Mutations in a minibinder against a CheY-like receiver domain

The binder covered a mostly helical surface of the CheY-like response regulator receiver domain from Desulfatibacillum, where hydrophobic side chains lay among charged ones. All structures, and every verdict on whether binding rose, fell or held, came from computation rather than measurement.

Target sequence: MDMPEILIIDDEKEICTIFKMTLERAGYSVRAAQDGDEGIRLLKEKPVDLLIVDIIMPDKDGIETIVETRKNSPHVKIMAVSGGGRISSNEYLRMAKTLGANVTLEKPVTRDVLLSTVKELLG

Starting binder sequence: SGERQAVADELAEIFKGRDYPEMKRALELLRKPLEDLSPEDRRAMELLVEAFRIILENRDKYTKEENIQMQVALAQNHLDKFERLAAAREAAQ

The two are predicted to dock like this:
């Protein structure tokens, strides 16, 4: 059985580091990108089973990334992560879900919530 | 293209009589030709049009006001891209 592939896209380097370490210890193969364009490049290089994307990022944000992922890689599971910003939490969660996110989470995301949610999505 | 105009037309009707200046500006810019943009900016604008379309296609899942607020949030969150469109046209003239 192949190890599930997870891609993390979040402009906060500390979040990428913590999520990557946590998920690798749990047995997943993890790559991380700090912007949406880098994330899309990594998606094209190797198949991804789960995309974890922060919706609020400069330049190419998570909304654009979700739309592009659904067009190009329709089978990828998407976990959208939202931390404060200009978009209210309700509108932001609705938008991400409507555009194809399988689950939405608000920051901060605890280790236990991260692991259980990933296990539920990958199954 | 015709798809972009159709999205802009439908949104203009929904926002008729509503005071959301950033949305009205985004709609005006969505109607403009994209050929003066860099390939990256053109791709970004096409993704935003697709996002607007998907929200419209799913509007029966939410109230009218919820749909309006999602569209406004989308326009506001990407206002910098719409403003780059305006700046590029001014520079080309």
């Amino acid at each position: 059985m192949d190890m599930p592939e997870i891609l993390i896209i979040d402009d906060e380097k500390e979040i990428c580091t913590i999520f990557k370490m946590t998920l690798e210890r749990a047995g997943y193969s993890v790559r991380a990108a700090q912007d949406g364009d880098e994330g899309i490049r990594l998606l094209k290089e190797k198949p991804v089973d789960l995309l974890i994307v922060d919706i609020i990022m400069p330049d190419k944000d998570g909304i654009e990334t979700i739309v592009e992922t659904r067009k190009n890689s329709p089978h990828v599971k998407i976990m959208a992560v939202s931390g404060g910003g200009r978009i209210s939490s309700n509108e932001y969660l609705r938008m991400a879900k409507t555009l194809g996110a399988n689950v939405t989470l608000e920051k901060p995301v605890t280790r236990d919530v991260l692991l259980s949610t990933v296990k539920e999505l990958l199954g | 293209s015709g798809e972009r105009q159709a999205v802009a037309d439908e949104l203009a009707e929904i926002f008729k009589g509503r005071d959301y200046p950033e949305m009205k500006r985004a709609l005006e810019l969505l109607r403009k030709p994209l050929e003066d943009l860099s390939p990256e900016d053109r791709r970004a604008m096409e993704l935003l049009v697709e996002a607007f379309r998907i929200i419209l296609e799913n509007r029966d899942k939410y109230t009218k006001e919820e749909n309006i607020q999602m569209q406004v949030a989308l326009a506001q969150n990407h206002l910098d891209k719409f403003e780059r469109l305006a700046a590029a046209r001014e520079a080309a003239q």

The 93-residue binder met this surface with its third and fourth helices and the loop between them. Each variant was made from, and compared with, the best design so far, termed the template.

(1) With glutamine in place of Asn58, in helix 3, the binder was predicted to bind about as before. Both amides rested against target Thr98, and the longer glutamine also hydrogen-bonded to its backbone. Binder Asn77 meanwhile lost contact with target Ile87. The template was retained.

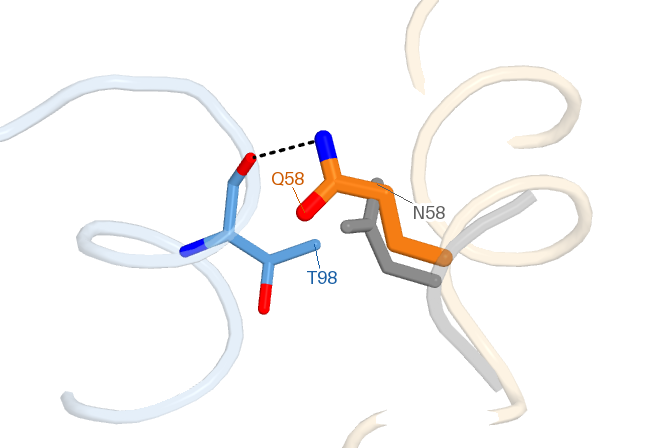
Glutamine (orange) in place of Asn58 (gray), beside target Thr98 (blue). Throughout, dashed lines are the polar contacts of just the one model drawn; the text goes by what most predictions agree on, which may be fewer bonds.

(2) Glycine in place of Glu50, in helix 3, and valine in place of Lys81, in helix 4, greatly reduced predicted binding. Glu50 had lain against target Val67, while Lys81 had formed a salt bridge with target Glu64 and a hydrogen bond to the Asp59 backbone. No reliable complex emerged, and either loss could have been responsible.

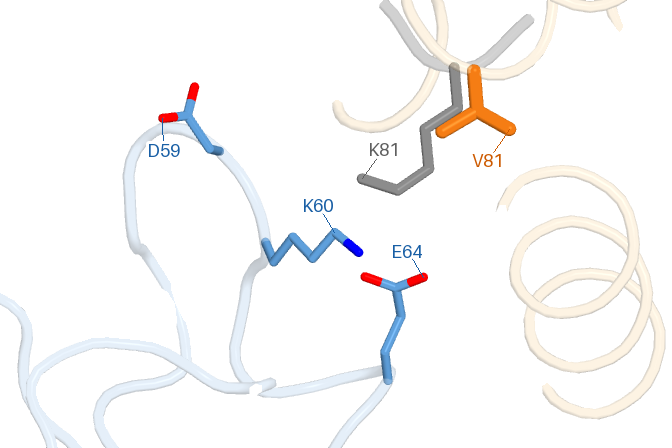
Valine in place of Lys81, with target Asp59, Lys60 and Glu64.

(3) When glutamine stood in place of Ile55, in helix 3, the binder's hold was expected to loosen. Glutamine still touched target Met95, but a polar amide was probably a poorer partner for that hydrophobic side chain. Binder Ile54 and Glu66 also lost their packing against target Thr98 and Arg94, respectively.

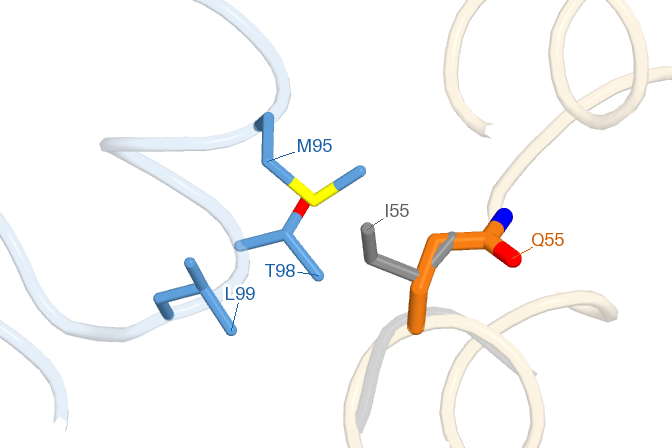
Glutamine in place of Ile55, with target Met95, Thr98 and Leu99.

(4) With arginine in place of Tyr62, in the loop, and methionine in place of Lys81, the binder was predicted to bind far less avidly. Its position on the target became uncertain. Tyr62 had leaned on target Arg94 and hydrogen-bonded to Thr98. Arginine might have repelled Arg94, and methionine could not form Lys81's salt bridge, but the effects were not separated.

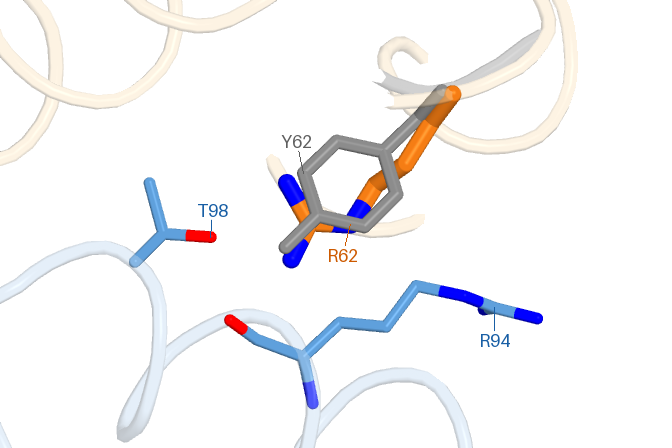
Arginine in place of Tyr62, with target Arg94 and Thr98, the variant overlaid on the template's pose.

(5) Isoleucine in place of Met70, in helix 4, sharply reduced computed binding. Both residues contacted target Arg94 and Met95. However, hydrogen bonds from binder Tyr62 to target Thr98 and binder His78 to target Asp61 disappeared, although binder Asn77 gained one to target Tyr92. Branched isoleucine perhaps fitted less well than flexible methionine.

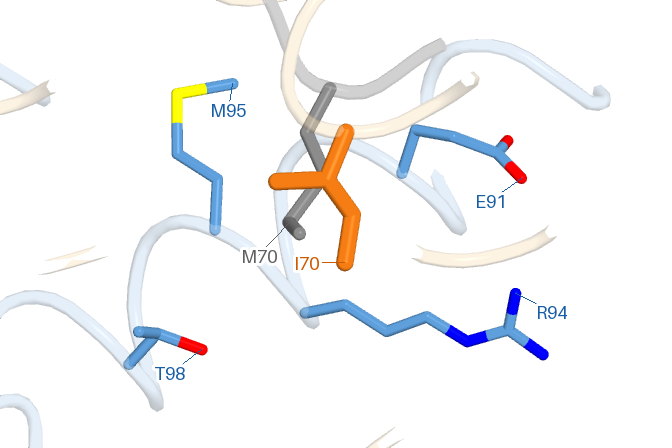
Isoleucine in place of Met70, with target Glu91, Arg94, Met95 and Thr98.

(6) When lysine stood in place of Glu50, the modelled hold loosened greatly. Lysine formed a salt bridge with target Glu64 instead of touching Val67, and the binder shifted. Binder Leu47, Ala51 and Ile54 lost contact with target Glu68, Leu99 and Thr98, respectively. The new ion pair apparently did not compensate for the disturbed packing.

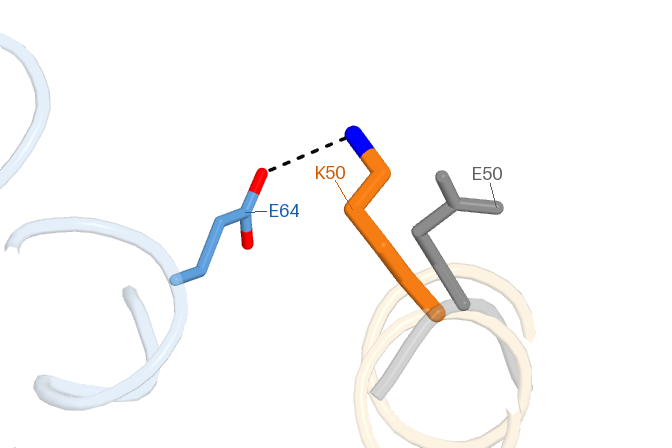
Lysine in place of Glu50, with target Glu64, the template overlaid on the variant's pose.

(7) With phenylalanine in place of Ala51, in helix 3, and leucine in place of Tyr62, the binder was expected to bind much less avidly. It could not be placed convincingly. A ring may have been too bulky where alanine had met target Leu99, while leucine lacked the hydroxyl to bond with target Thr98.

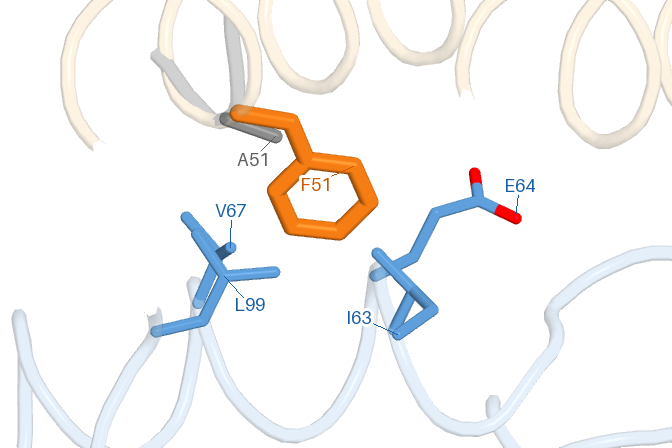
Phenylalanine in place of Ala51, with target Ile63, Glu64, Val67 and Leu99, the variant overlaid on the template's pose.

(8) Glycine in place of Arg43, in helix 3, and leucine in place of Gln69, in helix 4, left predicted binding essentially as it was. The original residues had only grazed target Glu68 and Glu91, respectively. Glycine made no lasting contact, whereas leucine settled against Glu91. These seemed peripheral positions, and neither mutation was carried forward.

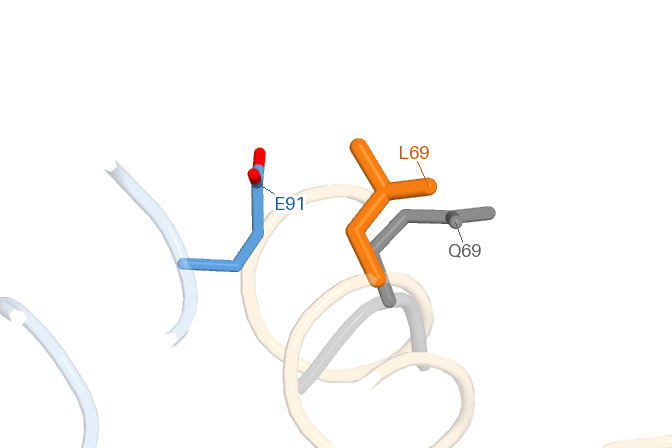
Leucine in place of Gln69, with target Glu91.

(9) When lysine stood in place of Leu74, in helix 4, the binder's hold was predicted to slacken markedly. Leucine had nestled against target Met95, and with lysine no dependable pose was found. This site probably needed a sizeable hydrophobic side chain, and burying a charge there would have been costly.

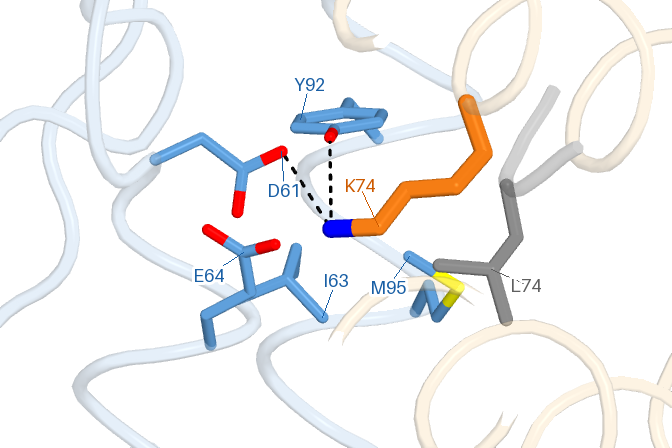
Lysine in place of Leu74, with target Asp61, Ile63, Glu64, Tyr92 and Met95.

(10) With tyrosine in place of Ile54, in helix 3, the binder was computed to bind far less avidly. Isoleucine had fitted against target Thr98 and Leu99, whereas the variant gave no credible complex. The site may have depended on isoleucine's particular shape, which a large, flat ring could not reproduce.

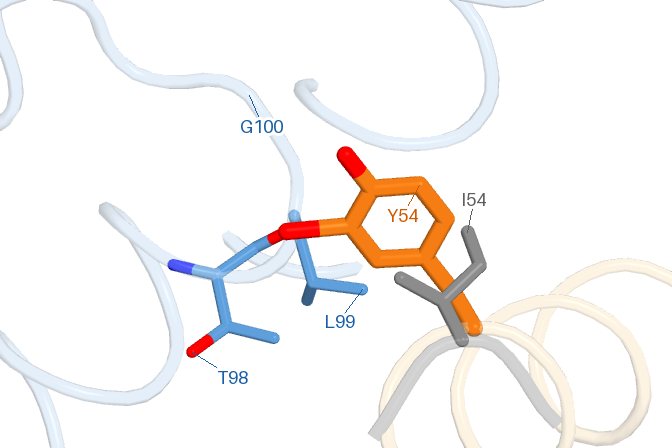
Tyrosine in place of Ile54, with target Thr98, Leu99 and Gly100.

(11) Glutamate in place of Leu47, in helix 3, and leucine in place of Ile54 severely reduced predicted binding. The pose was left unresolved. Leu47 had covered target Val67 and Glu68, so glutamate presumably traded hydrophobic contact for repulsion. Altered branching at position 54 could also have contributed.

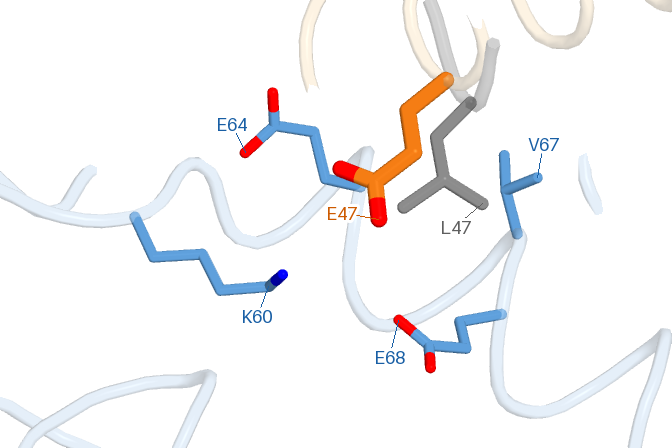
Glutamate in place of Leu47, with target Lys60, Glu64, Val67 and Glu68.

(12) When glycine stood in place of Ala44, in helix 3, the modelled hold was about the same. Both residues merely brushed target Glu64, so the methyl group seemed dispensable. Binder Asn77 gained a hydrogen bond to target Tyr92, while binder Lys81 lost its bond to the target Asp59 backbone. The template was kept.

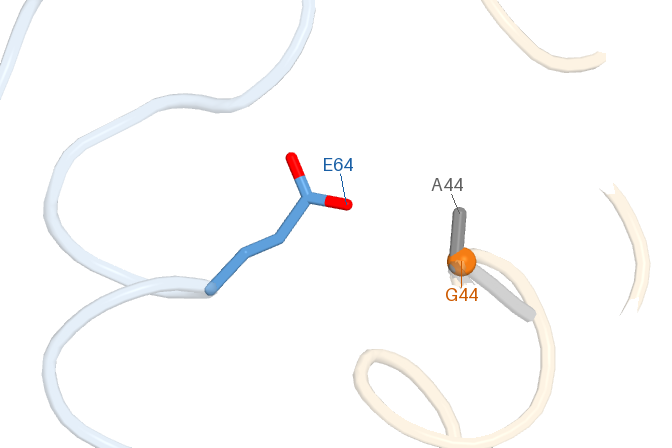
Glycine in place of Ala44, with target Glu64.

(13) With histidine in place of Leu48, in helix 3, the binder was predicted to bind more avidly. Leucine had scarcely reached target Glu64, but histidine lay against it and formed a hydrogen bond, plausibly suiting the carboxylate better. Binder Glu46 gained a salt bridge with target Lys71, although binder His78 lost its contacts with target Asp61 and Glu64. This variant became the template.

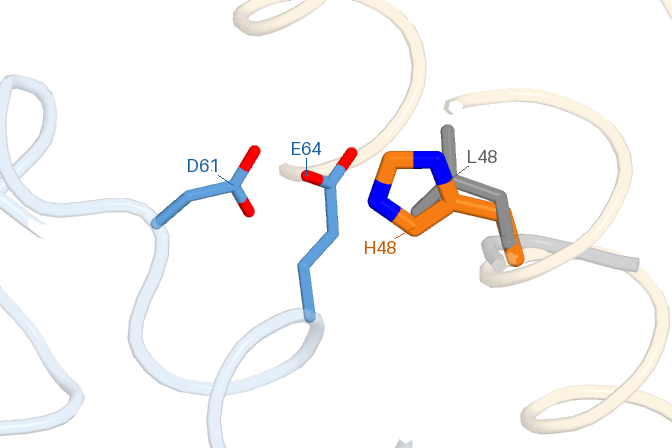
Histidine in place of Leu48, with target Asp61 and Glu64.

(14) Glutamine in place of Leu47 and alanine in place of Leu74 greatly reduced computed binding. Leu47 had rested on target Glu64 and Glu68, whereas glutamine met Lys60. Alanine gave up target Met95 and only grazed Tyr92, and the salt bridge from binder Glu46 to target Lys71 vanished. Shedding hydrophobic bulk at either position could have explained the result.

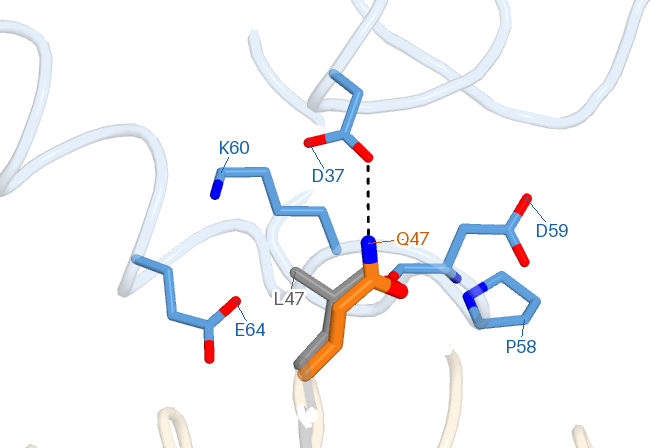
Glutamine in place of Leu47, with target Asp37, Pro58, Asp59, Lys60 and Glu64, the template overlaid on the variant's pose.

(15) When tryptophan stood in place of Glu50 and glutamate in place of Tyr62, the binder's hold was expected to weaken drastically. No trustworthy pose was obtained. Tryptophan may have crowded target Val67, while glutamate, though opposite in charge to target Arg94, offered it no ring to lie against.

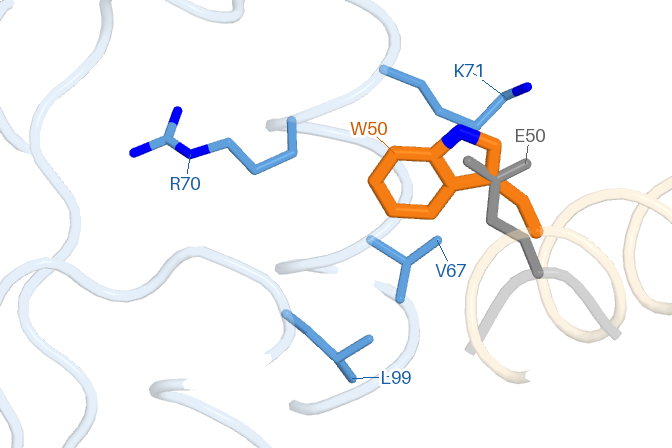
Tryptophan in place of Glu50, with target Val67, Arg70, Lys71 and Leu99.

(16) With serine in place of Ala44 and glutamine in place of Glu66, in helix 4, the binder was predicted to bind more avidly. Serine turned a glancing contact with target Glu64 into a hydrogen bond. Glutamine stayed against target Arg94 but gave up the salt bridge. The added hydroxyl was a plausible cause, although neither mutation was tested alone. Both were carried forward.

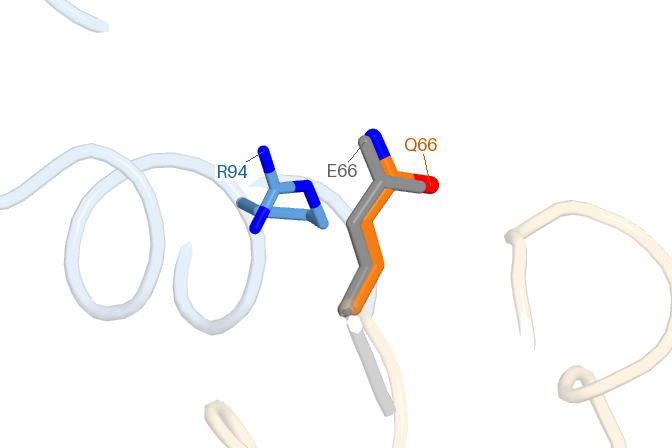
Glutamine in place of Glu66, with target Arg94.

The best design overall carried Ser44, His48 and Gln66. Its interface was modelled with confidence, and its predicted binding far exceeded that of the starting binder.

Final binder sequence: SGERQAVADELAEIFKGRDYPEMKRALELLRKPLEDLSPEDRRSMELHVEAFRIILENRDKYTKEQNIQMQVALAQNHLDKFERLAAAREAAQ

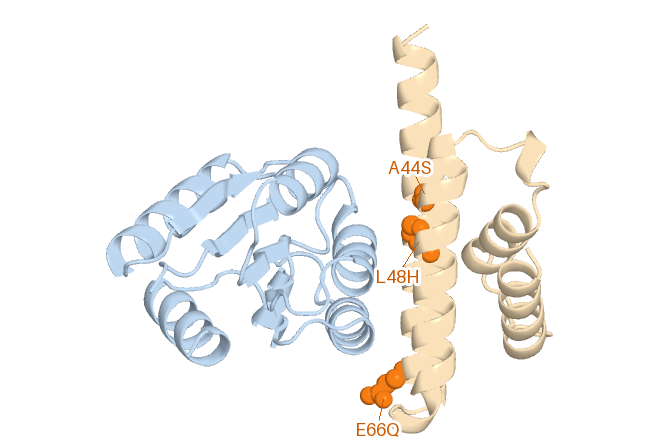
The final complex, with the target pale blue, the binder pale orange and the mutated side chains as orange spheres.

The predictions favored well-fitted hydrophobic residues on the binder: Ile55, Met70 and Leu74 against target Met95, Ala51 and Ile54 against Leu99, and Leu47 beside Val67. They also favored retaining binder Tyr62 against target Arg94 and Thr98, and binder Glu50 against Val67, although the evidence for positions 47, 51 and 62 came only from paired mutations.

Around target Glu64, the preferred partners were hydrogen-bond donors, namely binder His48 and probably Ser44, alongside Lys81. Salt bridges from binder Arg43, Glu46, Asp80 and Arg84 to target Glu68, Lys71, Lys60 and Asp61, respectively, lined the final interface. Binder positions 43, 58 and 69 appeared tolerant. The changes to avoid, by these predictions, were polar or charged residues facing target Met95, bulky rings facing Leu99, branching at binder position 70, and charge reversal at binder position 50.